# Nanobody design against a clostridial DUF3006 protein

An isoleucine on a β-strand marks the binding site on this target, a DUF3006 domain-containing protein from Clostridia. Its backbone hydrogen-bonds to one loop of the starting nanobody while its side chain lies against another.

Target sequence: MNYRVVRIEEDVDFGCEERKEGDPVMAVVRLEDEDGDVKIVLQRDQMLYDRDINEGDRVWFDERQELVK

Starting nanobody: QVQLVESGGGLVQAGGSLRLSCAASGFTFDIYVDAWFRRAPGKEREFVAAITSIYDFPYYTDSVKGRFTISRDHAKNTVSLQMNSLRPEDTAVYYCARLPGNYIALNYRDYDYWGQGTRVTVSA

Predicted structure:
Amino acid sequence: MNYRVVRIEEDVDFGCEERKEGDPVMAVVRLEDEDGDVKIVLQRDQMLYDRDINEGDRVWFDERQELVK
Amino acid sequence: QVQLVESGGGLVQAGGSLRLSCAASGFTFDIYVDAWFRRAPGKEREFVAAITSIYDFPYYTDSVKGRFTISRDHAKNTVSLQMNSLRPEDTAVYYCARLPGNYIALNYRDYDYWGQGTRVTVSA
């Protein structure tokens, strides 16, 4: 299924009392599918950067459940 | 067999608090989302809050942010919804639901497993 990236909230820290060295920095990604239904997914910030995934992009999930363009 | 069982509903005055619980049993997958939906009389089920099994990431609908808190007890296989500052508009049957996978869906039709519901009534 193909999604549109509506919003990315980057550099979020979920529930960790203290960030440890090596812990991944996470982003909250708001996706909209073709029917207009919203999905919220947690993804690694670095992965989004490395794959040049930005708001407005169309993306899908690969077999590892990571977003790809 | 897989089962979700809600508890903790009841009658409370506006401004009061309730804590709902959802006990999960029989599931074998480790990556999932638990969500609370609610259905007020004459309305469709609407999304309230969800929490992922990975990182315990919570997400809330705007109308409950700051008032409701979702949490997970991994040892007891339970998800709780702490509801504070309750309003009459929060009156509904509250349902626990589970979706396999790593994303939170806001549409109730995407959820595969459902409890029977617990009634919350908030009086003026």

Residues are numbered sequentially along each chain, not by an antibody scheme. All structures here are predicted, and every effect on binding is computed from them rather than measured.

The isoleucine is target I40. In the starting complex, the binder's CDR3 runs along its strand, with backbone hydrogen bonds from binder I104 to target I40 and from binder L106 to target V38. From CDR2, binder Y55, F57 and Y59 together meet target M26, V28, R30, I40 and L42. Each design below makes one change to the parent sequence, meaning the best binder up to that point.

## Design 1: L106V

Introduced into CDR3, L106V is a predicted setback for binding. Leucine both rests against target V38 and hydrogen-bonds to it through the backbone. Valine keeps the packing but loses the bond. A side chain can influence where its own backbone sits, and the shorter one may hold the loop less well against the strand. The parent sequence keeps L106.

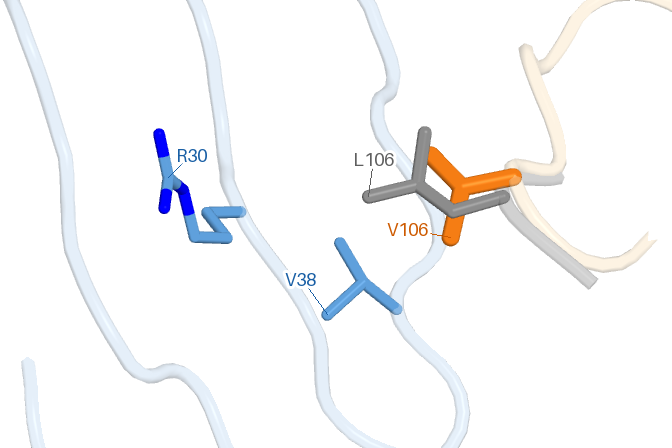
Binder change L106V beside target R30 and V38, with the old side chain in gray, the new one in orange and target residues in blue. Here and below, any dashes link polar atoms that lie close in one sampled model; a bond that most other predictions lack is treated as absent in the text.

## Design 2: N102S

The N102S variant is predicted to associate with the target about as readily as the parent sequence. Asparagine at this CDR3 position lies against target Q65, whereas the smaller serine only grazes target V41 and Q65. Loosening that contact costs little, which suggests that the asparagine contributes little to begin with. The change is not kept.

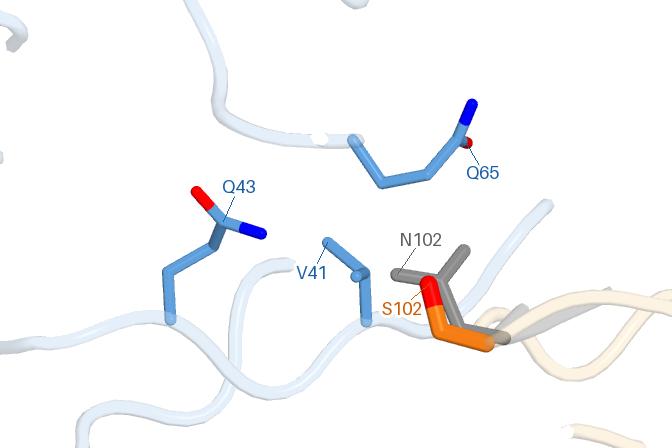
Binder change N102S with target V41, Q43 and Q65.

## Design 3: N102V

Predicted affinity with N102V is improved. Valine preserves the asparagine's contact with target Q65 and also settles against target V41. Its branched, nonpolar side chain suits a hydrophobic neighbor, and the gain probably comes from covering surface that neither asparagine nor serine covers well. N102V joins the parent sequence.

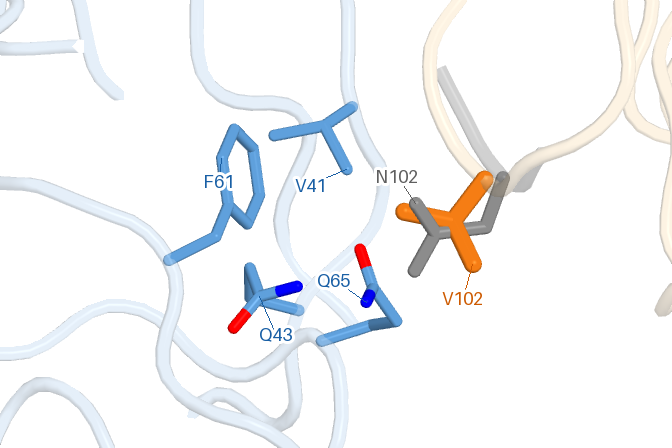
Binder change N102V with target V41, Q43, F61 and Q65.

## Design 4: I104W

In this binder, I104W is a large setback for predicted binding. Isoleucine sits in the stretch of CDR3 that pairs with the target strand, its backbone bonded to target I40. With tryptophan, the nanobody cannot be placed reliably on the target, so there are no new contacts to interpret. One plausible cause is that the bulky indole does not fit while the backbones stay close enough to pair. I104 stays.

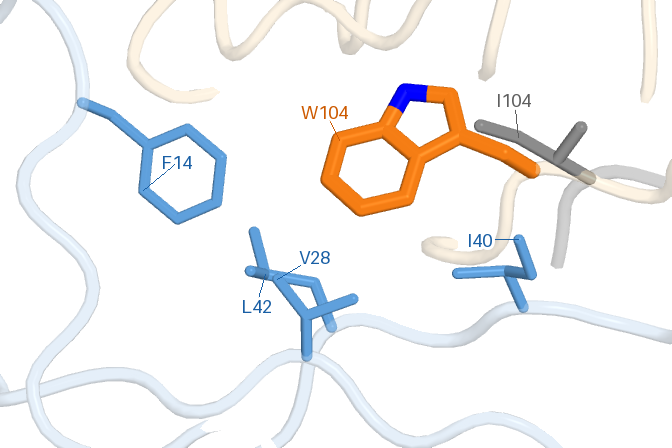
Binder change I104W with target F14, V28, I40 and L42.

## Design 5: G101E

The G101E variant is expected to associate more readily than the parent sequence. Neither glycine nor glutamate at this CDR3 position makes lasting contact with the target, but the adjacent binder residue, V102, now reaches target F61. The benefit therefore looks indirect. Glycine allows unusual backbone freedom, and replacing it may favor a loop shape that seats the valine better. The contacts show no role for the added charge. G101E is carried forward alongside N102V.

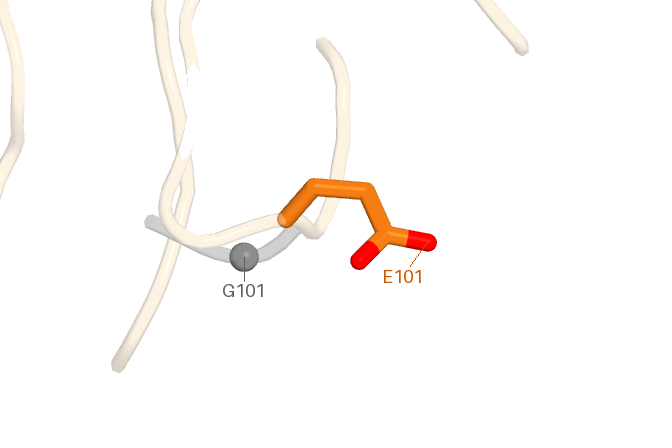
Binder change G101E, with no target residue near enough to be drawn.

## Design 6: F57L

Modelled affinity with F57L is compromised. In the current parent sequence, this CDR2 phenylalanine lies on a hydrophobic patch formed by target F14, V28 and L42. Leucine holds on to V28 and L42 but touches target C16 in place of F14. Nonpolar character alone seems insufficient here, perhaps because a broad ring spans the patch better and offers F14 an aromatic partner. F57 is retained.

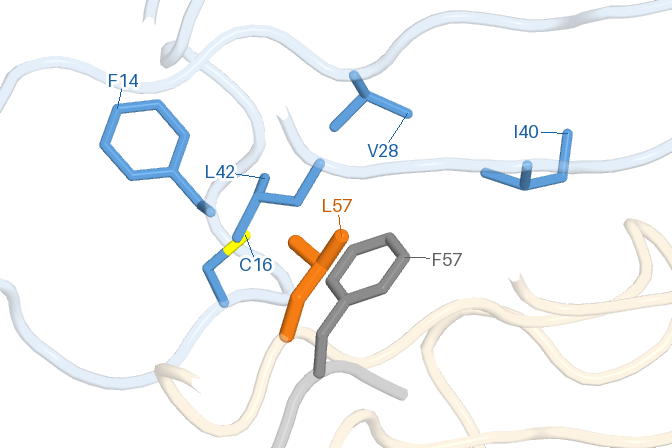
Binder change F57L with target F14, C16, V28, I40 and L42.

## Design 7: Y103E

Placed in CDR3, Y103E is computed to set binding back. Tyrosine lies against target K39, V41 and F61, and glutamate touches the same residues, so the contacts alone do not explain the loss. A likely cost is that a carboxylate gives up water to sit beside nonpolar V41 and F61, with no salt bridge to K39 appearing in return. The parent sequence keeps Y103.

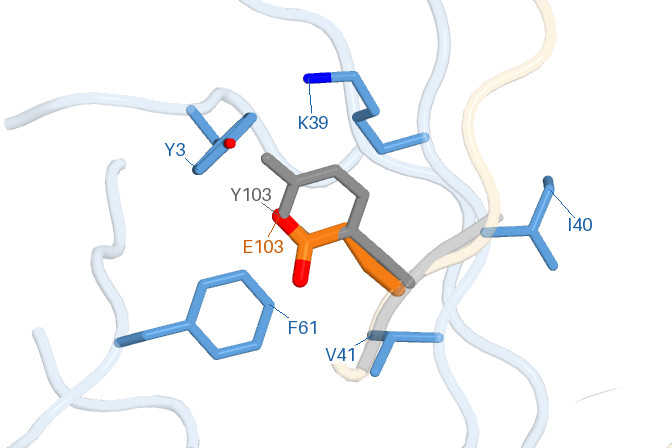
Binder change Y103E with target Y3, K39, I40, V41 and F61.

## Design 8: F57W

The F57W variant is predicted to bind about as readily as the parent sequence. Tryptophan keeps the phenylalanine's contacts with target F14, V28 and L42 and extends to target I40. The patch appears to have room for a larger aromatic side chain, in keeping with a preference for a ring, but the additional contact brings no clear gain. The change is not adopted.

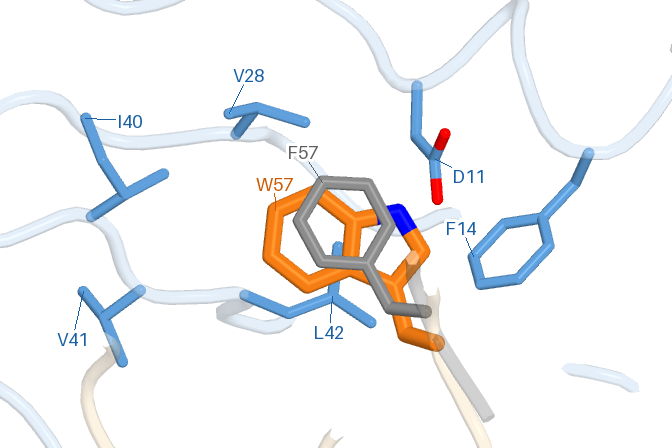
Binder change F57W with target D11, F14, V28, I40, V41 and L42.

## Design 9: A105Y

Predicted affinity with A105Y is severely compromised. Alanine tucks against target K39, between the CDR3 residues whose backbones bond to the target strand. The tyrosine variant yields no trustworthy bound arrangement. The reason can only be inferred: a space that suits a methyl group may be too tight for a phenol ring, which would push the loop off the strand. A105 remains.

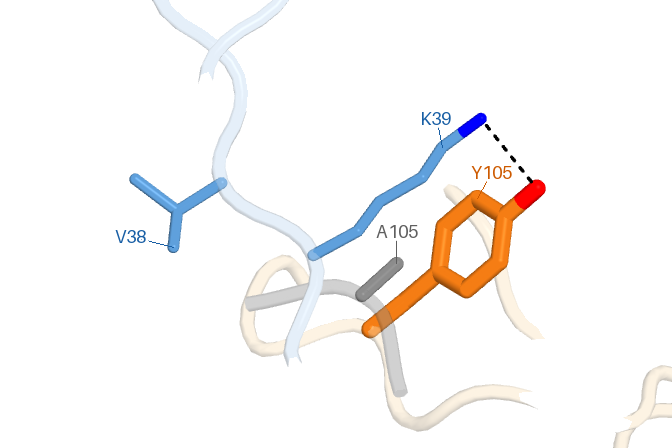
Binder change A105Y with target V38 and K39.

## Design 10: Y103R

Introduced into this binder, Y103R is a major setback for modelled binding. Like tyrosine, arginine touches target V41 and F61, and it adds a hydrogen bond to target Y3, but the contact with target K39 disappears. The effect also spreads: binder V102 leaves target V41 and F61, and binder Y55 leaves target M26. A positive charge may sit poorly between a lysine and a nonpolar surface, shifting the binder at a cost the new bond cannot repay. The change is discarded.

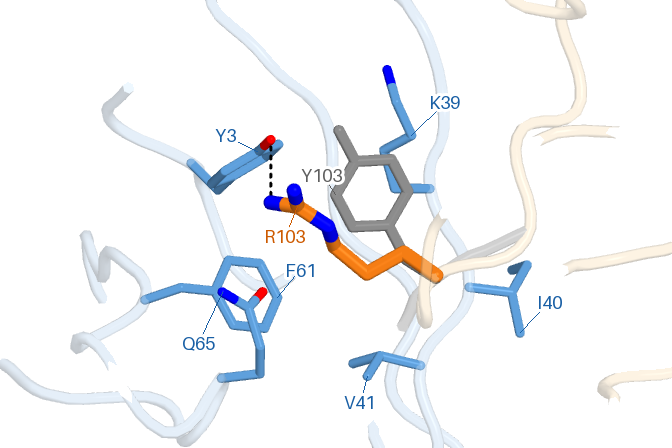
Binder change Y103R with target Y3, K39, I40, V41, F61 and Q65.

## Design 11: F57V

The F57V variant is expected to associate far less readily than the parent sequence. Valine still meets target F14 and L42 but loses target V28, which phenylalanine, tryptophan and leucine all reach. It is probably too short to fill the patch, and touching F14 is evidently not enough to compensate. The parent sequence is unchanged.

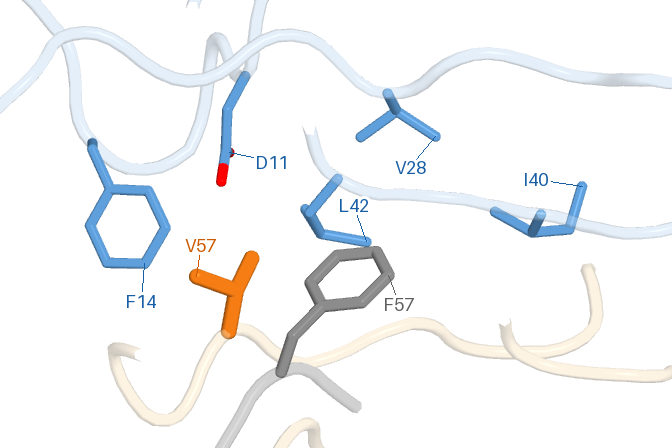
Binder change F57V with target D11, F14, V28, I40 and L42.

## Design 12: Y59L

Computed affinity with Y59L is essentially unaltered. This CDR2 tyrosine hydrogen-bonds to target R30 and leans on target I40, while leucine keeps only the I40 contact. The bond seems dispensable, as is common at protein surfaces where water can satisfy the same groups. With no gain from the change, Y59 stays.

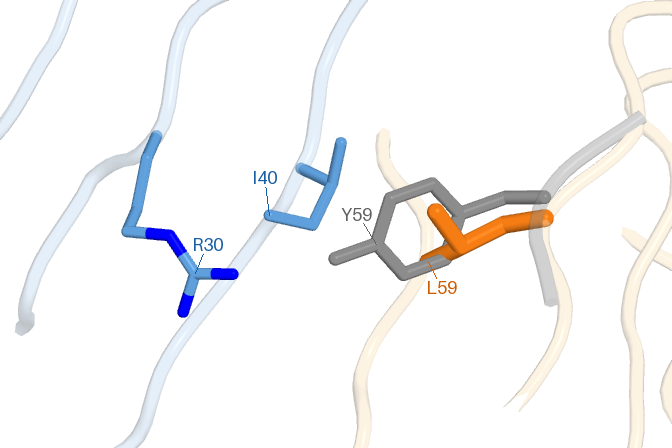
Binder change Y59L with target R30 and I40.

## Design 13: Y103L

In this nanobody, Y103L is a predicted setback for binding. Leucine keeps the tyrosine's contacts with target K39, V41 and F61 and even adds target Y3, so no missing partner accounts for the result. Since acidic, basic and aliphatic replacements all fall short, the flat aromatic ring may fit this surface in a way they cannot. Y103 is retained.

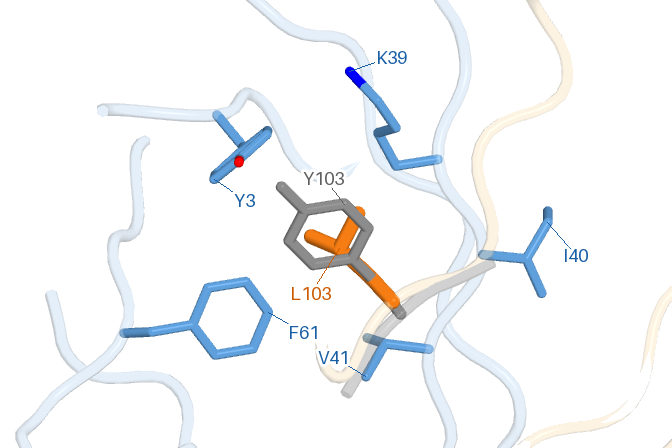
Binder change Y103L with target Y3, K39, I40, V41 and F61.

## Design 14: L106I

The L106I variant is modelled as associating about as readily as the parent sequence. Isoleucine preserves both the packing against target V38 and the backbone hydrogen bond to it. Isoleucine and valine both branch at the β-carbon, so the loss with L106V more likely reflects smaller size than branching. The parent sequence keeps its leucine.

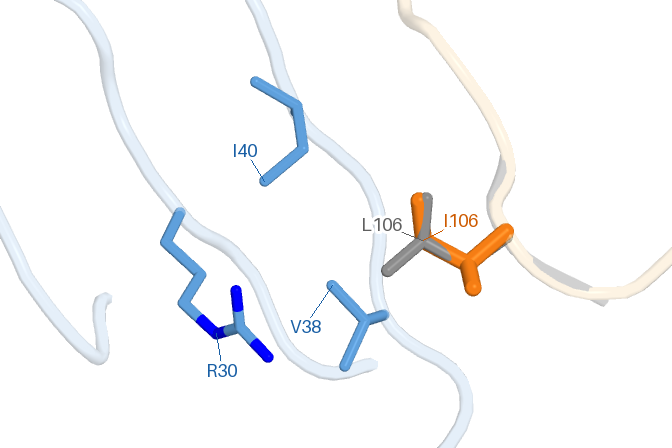
Binder change L106I with target R30, V38 and I40.

## Design 15: F57P

Expected affinity with F57P is heavily compromised. Of the phenylalanine's partners, target F14, V28 and L42, proline retains only L42. Binder L106 picks up a contact with target I40, but this does not rescue the design. Proline's compact ring leaves most of the patch uncovered, and its constrained backbone may also distort CDR2. F57 stays.

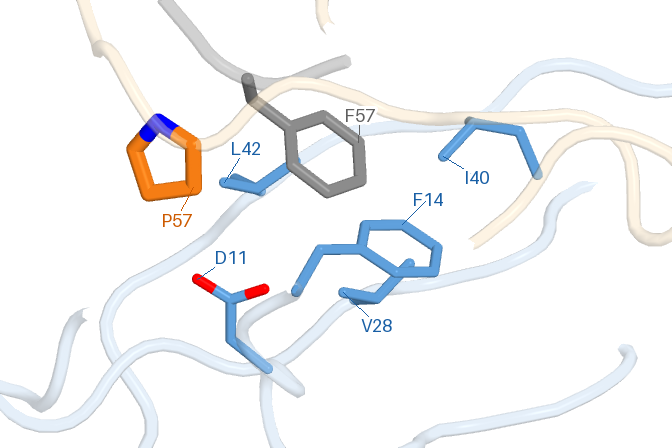
Binder change F57P with target D11, F14, V28, I40 and L42.

## Design 16: D110L

Introduced into CDR3, D110L is a neutral change for predicted binding. Aspartate forms a salt bridge with target K39 but also sits near the negative charge of target D37. Leucine removes both the attraction and the repulsion and rests against D37, while binder A105 loses touch with K39. These gains and losses may roughly cancel. The change is not carried forward.

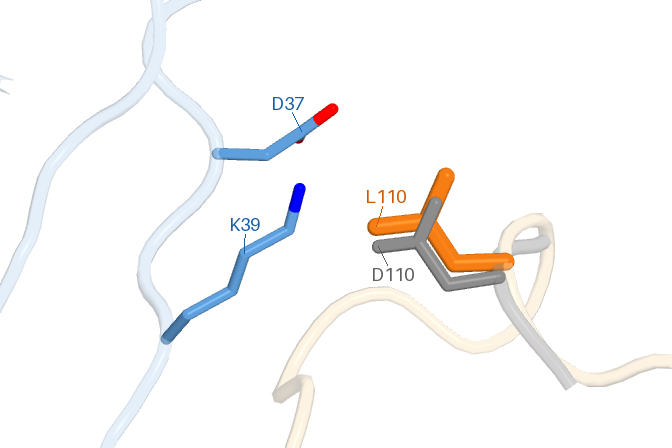
Binder change D110L with target D37 and K39.

## Design 17: V102D

The V102D variant is predicted to associate much less readily than the parent sequence. Valine contacts target V41, F61 and Q65, whereas aspartate keeps only Q65. Farther along CDR3, binder A105 parts from target K39 and binder D110 is no longer close to target D37, suggesting that the loop shifts. Uncharged asparagine and serine perform alike here and valine does better, so a carboxylate is probably a particularly poor match for the nonpolar surface. V102 is kept.

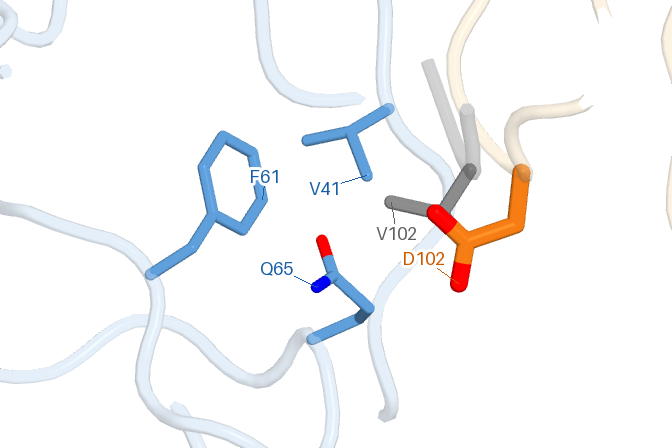
Binder change V102D with target V41, F61 and Q65.

## The resulting nanobody

The best binder overall is design 5, which carries G101E and N102V. Its predicted binding is far better than that of the starting nanobody, and its interface is modelled with confidence.

Final sequence: QVQLVESGGGLVQAGGSLRLSCAASGFTFDIYVDAWFRRAPGKEREFVAAITSIYDFPYYTDSVKGRFTISRDHAKNTVSLQMNSLRPEDTAVYYCARLPEVYIALNYRDYDYWGQGTRVTVSA

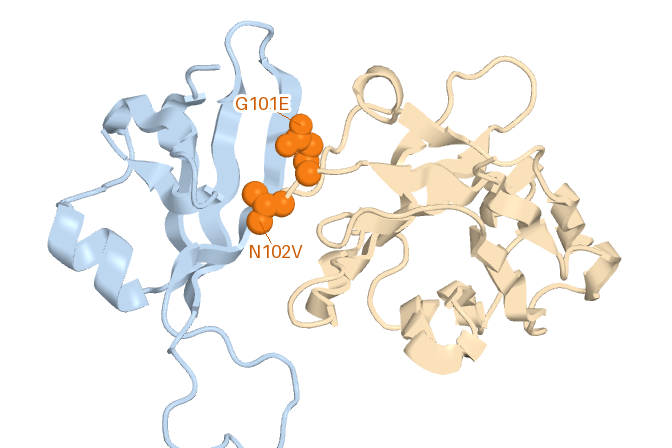
The whole final complex, with the target in pale blue, the binder in pale orange and the side chains introduced by G101E and N102V as orange spheres.

## What this target wants from a binder

The predictions favor a CDR3 that pairs with the target strand, through backbone bonds from binder I104 to target I40 and from binder L106 to target V38. They support isoleucine at 104, a small residue such as alanine at 105, and leucine or isoleucine at 106.

They also favor covering the hydrophobic surfaces around that pairing. Target F14, V28 and L42 are best served by phenylalanine or tryptophan at binder position 57. Target V41 and F61 are best served by valine at binder position 102 and tyrosine at 103, with glutamate at 101 apparently helping indirectly. The hydrogen bond from binder Y59 and the salt bridge from binder D110 seem less important, since either residue can become leucine with little predicted effect.

The changes to avoid, on these predictions, are bulky aromatics at binder positions 104 and 105, smaller nonaromatic residues at 57 (especially valine and proline), valine at 106, aspartate at 102, and charged or aliphatic replacements for the tyrosine at 103.